# Tuning an antibody against the NTR domain of mouse secreted frizzled-related protein 1

A surface that mixes lysines and glutamates with hydrophobic side chains and exposed backbone poses an awkward chemical problem: every polar group a binder covers gives up water and needs a suitable partner in return. Here that surface belonged to the NTR domain of mouse secreted frizzled-related protein 1, and the binder was an antibody Fv. Every structure and binding effect described below was predicted by computation, not measured.

Target sequence: CPPCDNELKSEAIIEHLCASEFALRMKIKEVKKENGDKKIVPKKKKPLKLGPIKKKELKRLVLFLKNGADCPCHQLDNLSHNFLIMGRKVKSQYLLTAIHKWDKKNKEFKNFMKRMKNHEC

Starting binder: VH: QVQLVQSGAEVKKPGASVKVSCKASGYNFYNYDINWMRQAPGQGLEWMGWIRTLDGEKTYADKFQGRVTFTLDTSISTAYMELSRLRSDDTAVYYCARRRFLFIPGEKREEIWGQGTLVTVSS VL: DVVMTQSPLSLPVTLGQPASISCRSSQSLLEGSYNSALHWYLQKPGQSPQLLIYLASKRASGVPDRFSGSGSGTDFTLKISRVEAEDVGVYYCMQKVETPYTFGQGTKLEIK

Binder residues carry H: for the heavy chain or L: for the light chain, and target residues have no prefix. Numbering runs sequentially along each chain and follows no antibody scheme.

In the starting model, which was the first running best, CDR-H1 and CDR-H2 lay along the target stretch from P47 to K55. The light chain faced R115 to E120, and CDR-H3 reached both regions.

## Design 1. H:R99W

For the H:R99W variant, predicted binding deteriorated sharply. The arginine in CDR-H3 had hydrogen-bonded to the backbone of K117. With tryptophan, the complex could not be modelled reliably, so its contacts were unknown. A rigid indole plausibly could not replace a slender, flexible, charged donor. The starting design was kept.

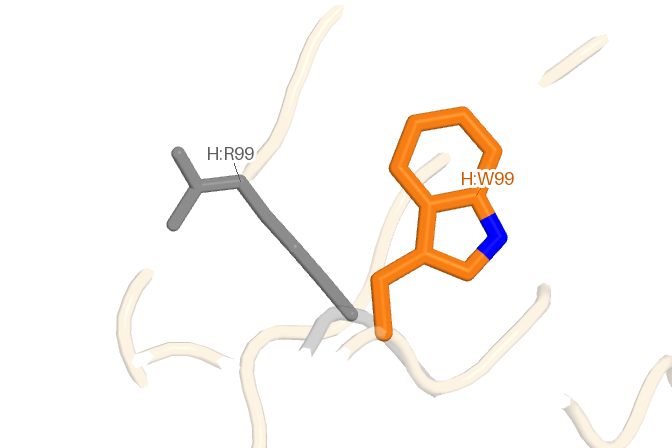
H:R99W, with the old binder laid onto the new pose, the old side chain gray and the new orange; target residues, blue in other close-ups, are too distant to appear. Throughout, dashed lines are the polar contacts of just the one model drawn; some don't hold up in repeat predictions, and the text doesn't count them.

## Design 2. H:L54E, H:R99F and L:G32D

H:L54E, H:R99F and L:G32D sent predicted binding far below the running best, and were discarded. No trustworthy pose emerged. Previously, H:L54 had rested on P47, L48 and L50, while L:G32 had grazed E11 and R115. Losing H:R99 again was a likely cause, as was putting a carboxylate on a hydrophobic patch, but the effects could not be separated.

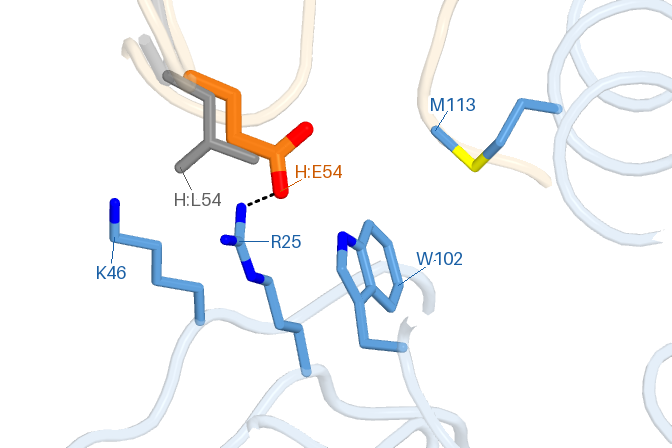
H:L54E, with the old binder laid onto the new pose, and target R25, K46, W102 and M113.

## Design 3. H:I104Q

With H:I104Q, affinity was expected to stay put. This CDR-H3 position traded contact with G51 for a hydrogen bond to the E21 backbone. Elsewhere, L:Y34 gained a bond to E15 while H:R109 lost one to the C121 backbone. Gains and losses may have cancelled, and the mutation was not kept.

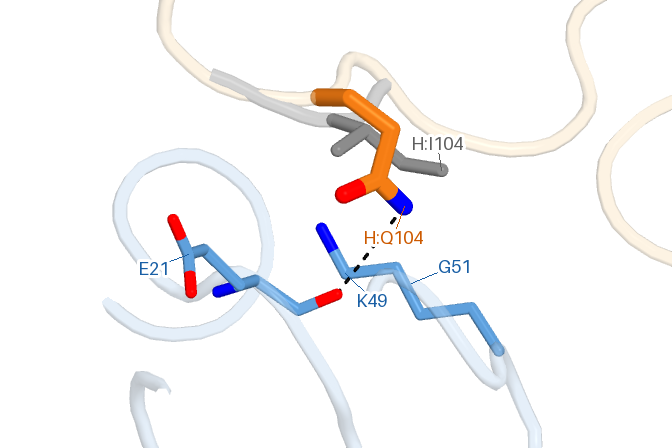
H:I104Q with target E21, K49 and G51.

## Design 4. H:F101V

The H:F101V form was predicted to grip the target about as tightly as the running best. Phenylalanine in CDR-H3 had leaned on M116, whereas valine touched K117, and CDR-L1 picked up contact with E11. The aromatic ring seemed dispensable, but the running best stood.

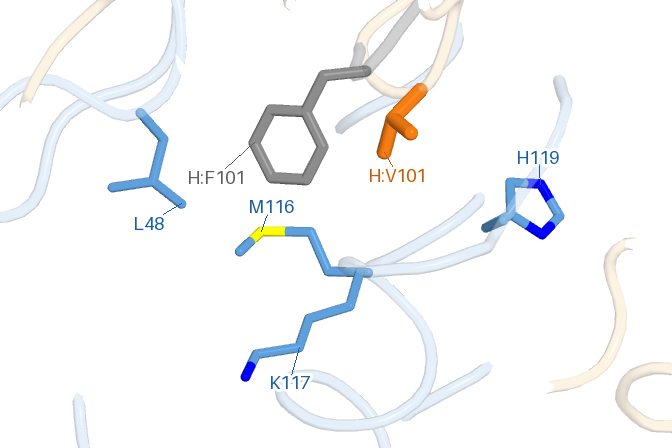
H:F101V with target L48, M116, K117 and H119.

## Design 5. L:E31Q

Tighter binding was computed for L:E31Q, which became the running best. The glutamate in CDR-L1 had formed a salt bridge with R115 and a hydrogen bond with H119. Glutamine instead bonded to R115 through its own backbone, lay against H119 and E120, and hydrogen-bonded to the E120 backbone. L:S33 gained a bond to E11, although L:K96 lost its salt bridge with E120.

An amide can donate hydrogen bonds, which a carboxylate cannot, and it brings no negative charge near E120. Those advantages probably outweighed the lost salt bridges.

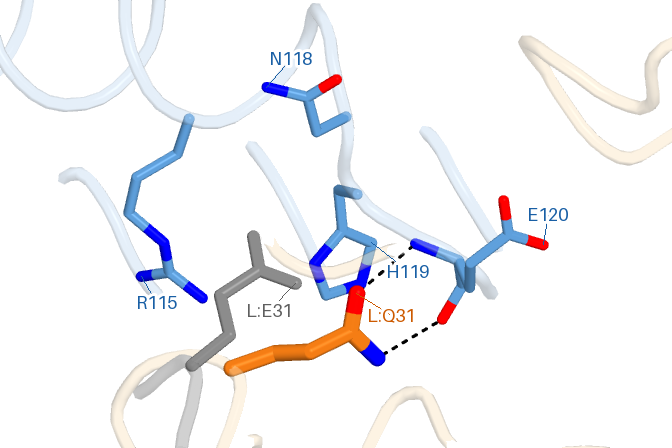
L:E31Q with target R115, N118, H119 and E120.

## Design 6. H:N31E

In silico, H:N31E lowered affinity, and it was dropped. The asparagine in CDR-H1 had sat against G51 and hydrogen-bonded to its backbone. Glutamate only brushed L50 and G51, and H:L54 lost contact with L48 and L50. A new salt bridge between H:D55 and K46 apparently did not make up for the loosened fit.

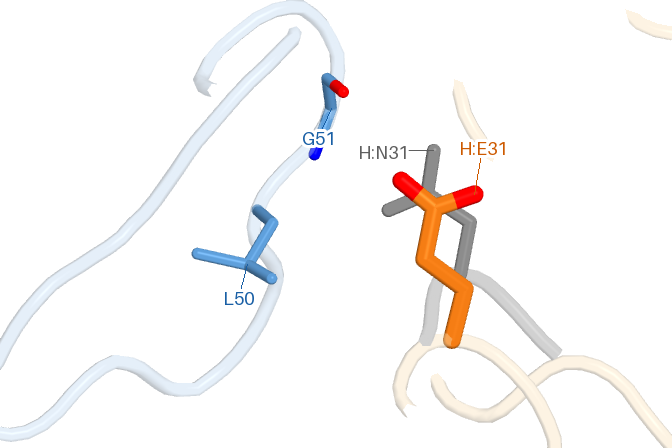
H:N31E with target L50 and G51.

## Design 7. H:L54W

For the H:L54W variant, modelled binding deteriorated, so leucine stayed in CDR-H2. Tryptophan kept P47 and L50, reached K55 and L58, and bonded to the P47 backbone. However, it gave up L48, and H:N31 no longer nestled against G51. The contacts did not clearly explain the loss, though leucine's compact shape may have fitted better.

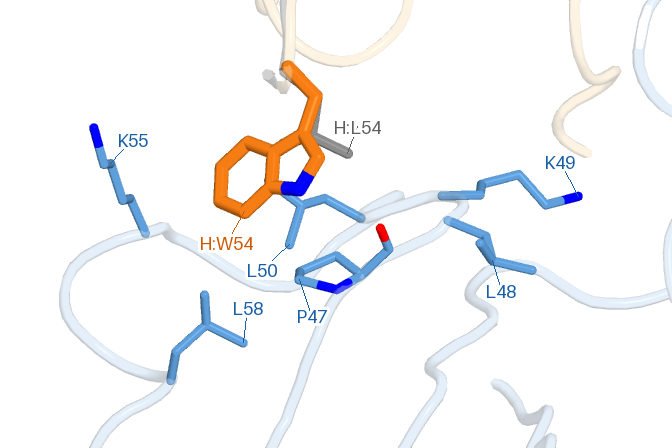
H:L54W with target P47, L48, K49, L50, K55 and L58.

## Design 8. H:I104P, H:P105A and L:K96S

H:I104P, H:P105A and L:K96S moved predicted binding slightly up, and all were carried into the new running best. In CDR-H3, position 104 shifted from K49 and G51 to E21. H:P105 had lain along A19, S20 and E21, whereas alanine touched C121 and made a backbone-to-backbone hydrogen bond with C18. Unlike proline, alanine has a backbone NH to offer.

In CDR-L3, L:S96 hydrogen-bonded to E120, which the lysine had merely rested against. H:R109 gained a salt bridge with E120, and the backbone bond to K49 passed from H:F103 to H:L102. No single mutation could be credited from this design alone.

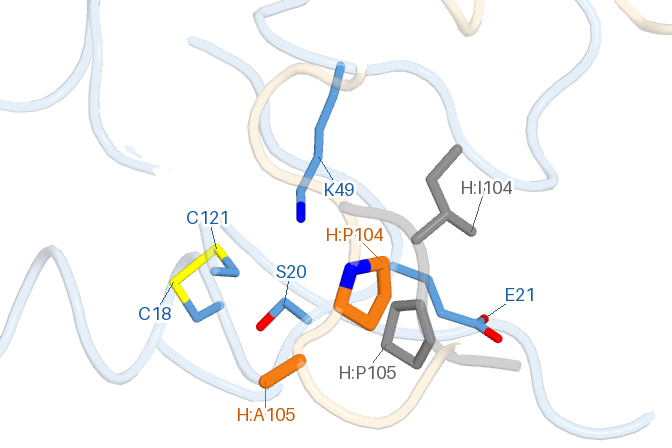
H:P105A and H:I104P, with the old binder laid onto the new pose, and target C18, S20, E21, K49 and C121.

## Design 9. H:N31E

With H:N31E on the updated running best, affinity was again expected to decrease, and asparagine was retained. Glutamate lost the bond to the G51 backbone and scarcely reached that residue. The surrounding changes differed from those in design 6, which made this shared loss the likelier cause. The target loop seemed to want a hydrogen-bond donor.

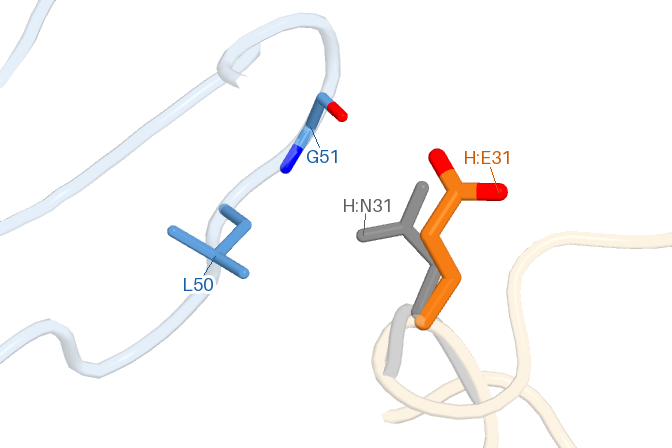
H:N31E with target L50 and G51.

## Design 10. H:F103R

The H:F103R form was predicted to grip more tightly and became the running best. Phenylalanine had been only marginally in contact with C18, K49 and C121. Arginine formed a salt bridge with E120, probably turning an underused CDR-H3 position into a useful charge partner.

The gain came even though H:R99 lost its bond to the K117 backbone, H:F101 left M116 and K117, and H:E107 approached the like-charged E21.

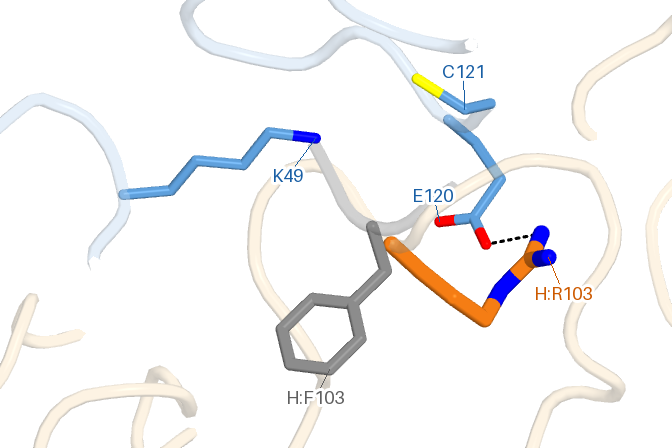
H:F103R with target K49, E120 and C121.

## Design 11. H:Y30D, L:Q31Y and L:Y101F

Weaker binding was computed for H:Y30D, L:Q31Y and L:Y101F together, and none was kept. In CDR-H1, aspartate gained a salt bridge with K55 but lost the tyrosine's contact with L50. L:Y31 reproduced the glutamine's contacts. In CDR-L3, L:F101 still touched N118 but had no hydroxyl to bond with it, although H:W50 gained such a bond. Losing either the L50 contact or the hydroxyl might have mattered, but neither was isolated.

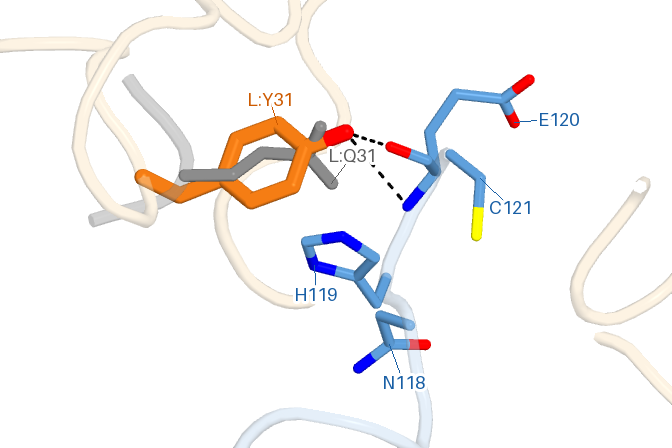
L:Q31Y with target N118, H119, E120 and C121.

## Design 12. H:A105M

In silico, H:A105M left affinity about the same, so alanine stayed. Methionine preserved the backbone bond with C18 and also settled against that residue. The longer side chain brought no clear benefit, suggesting that the main chain did the work here.

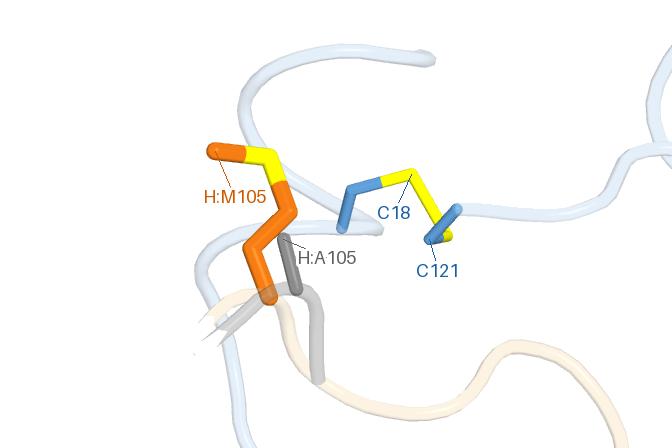
H:A105M with target C18 and C121.

## Design 13. L:Y34R

For the L:Y34R variant, predicted binding persisted essentially unchanged. Tyrosine in CDR-L1 had contacted I14 and H119 and bonded to the E15 backbone. Arginine kept I14 and hydrogen-bonded to H119 instead. Both side chains combine a nonpolar stretch with a polar tip, which may explain the even trade. Tyrosine was retained.

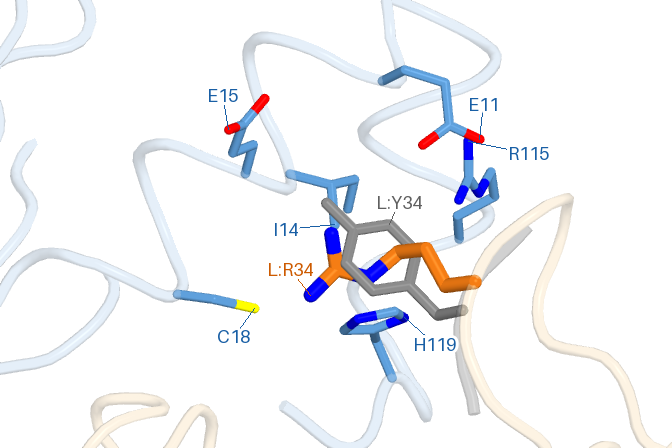
L:Y34R with target E11, I14, E15, C18, R115 and H119.

## Design 14. H:N31I, H:R103N and H:R109H

H:N31I, H:R103N and H:R109H took predicted binding far below the running best, and were rejected. Isoleucine touched G51 but lacked the bond to its backbone. H:N103 only skimmed C121, and H:H109 made no consistent target contact, so both positions lost their salt bridges with E120. The drop was consistent with weakening separate polar anchors at once, though each mutation's share was unknown.

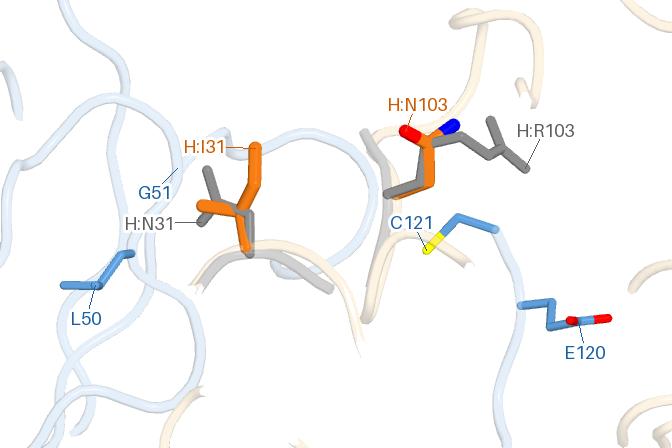
H:N31I and H:R103N with target L50, G51, E120 and C121.

## Design 15. H:W50D

With H:W50D, affinity was expected to hold roughly steady. The tryptophan in CDR-H2 had been at the fringe of K117 and N118, and aspartate found no lasting partner on the target. This drastic chemical change was probably tolerated because the position contributed little. It was not carried forward.

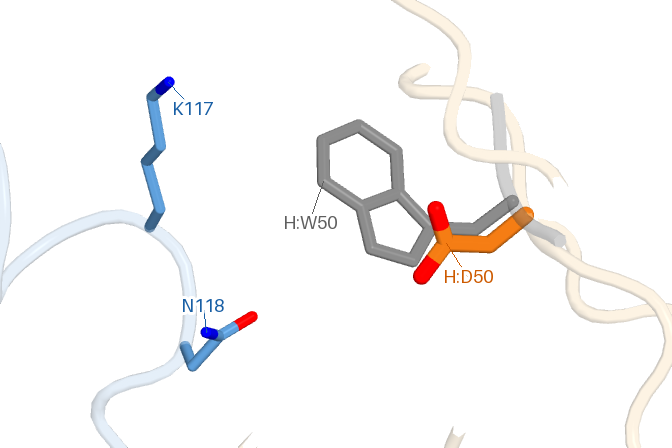
H:W50D with target K117 and N118.

## Design 16. H:A105P

The H:A105P form was predicted to grip less tightly, and the running best stood. Proline lay against C18 and A19 but lost the backbone bond with C18. Alanine and methionine had both made that bond and fared alike, so the missing NH was the likely cause. This reversal also suggested that H:P105A had helped in design 8.

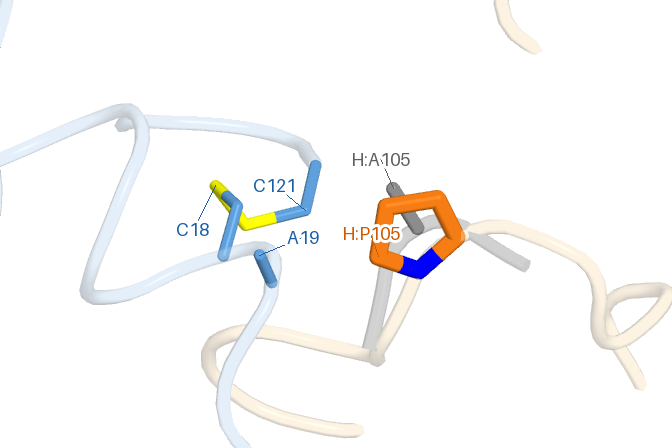
H:A105P with target C18, A19 and C121.

## The final design

The best overall was design 10, predicted to bind far better than the start and with a confidently modelled interface. It carried H:F103R, H:I104P, H:P105A, L:E31Q and L:K96S.

Final binder: VH: QVQLVQSGAEVKKPGASVKVSCKASGYNFYNYDINWMRQAPGQGLEWMGWIRTLDGEKTYADKFQGRVTFTLDTSISTAYMELSRLRSDDTAVYYCARRRFLRPAGEKREEIWGQGTLVTVSS VL: DVVMTQSPLSLPVTLGQPASISCRSSQSLLQGSYNSALHWYLQKPGQSPQLLIYLASKRASGVPDRFSGSGSGTDFTLKISRVEAEDVGVYYCMQSVETPYTFGQGTKLEIK

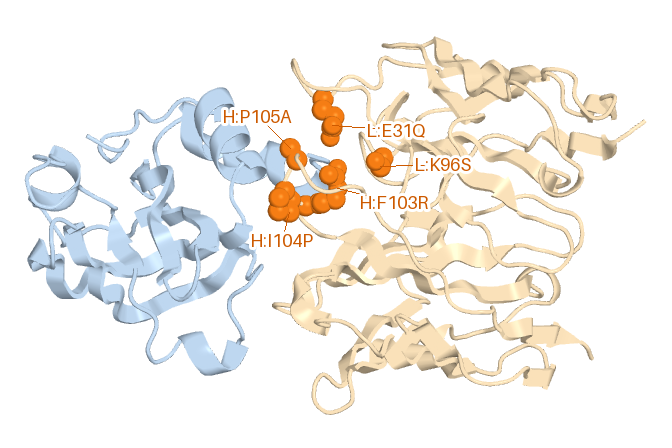
The whole final complex, with the target pale blue, the binder pale orange and the side chains that differ from the start as orange spheres.

## What this target wants from a binder

The predictions favored positive charge and hydrogen-bond donors around E120. In the final model, H:R99, H:R103 and H:R109 formed salt bridges with it, while neutral L:Q31 bonded to its backbone. Nearby, L:Y101 bonded to N118, although that bond's value was never tested alone.

They also favored partners for the target's exposed backbone: an asparagine amide at H:31 for G51, and a free backbone NH at H:105 for C18. Leucine at H:54 suited the patch formed by P47, L48 and L50, while H:Y30 covered L50 and K55, and H:L102 met L17 and K49. Positions H:50, H:101, H:104 and L:34 tolerated the replacements tried.

The predictions argued against aromatic residues at H:99, glutamate at position 31 of either chain, tryptophan at H:54 and proline at H:105. At this site they favored well-placed donors and arginines over added bulk.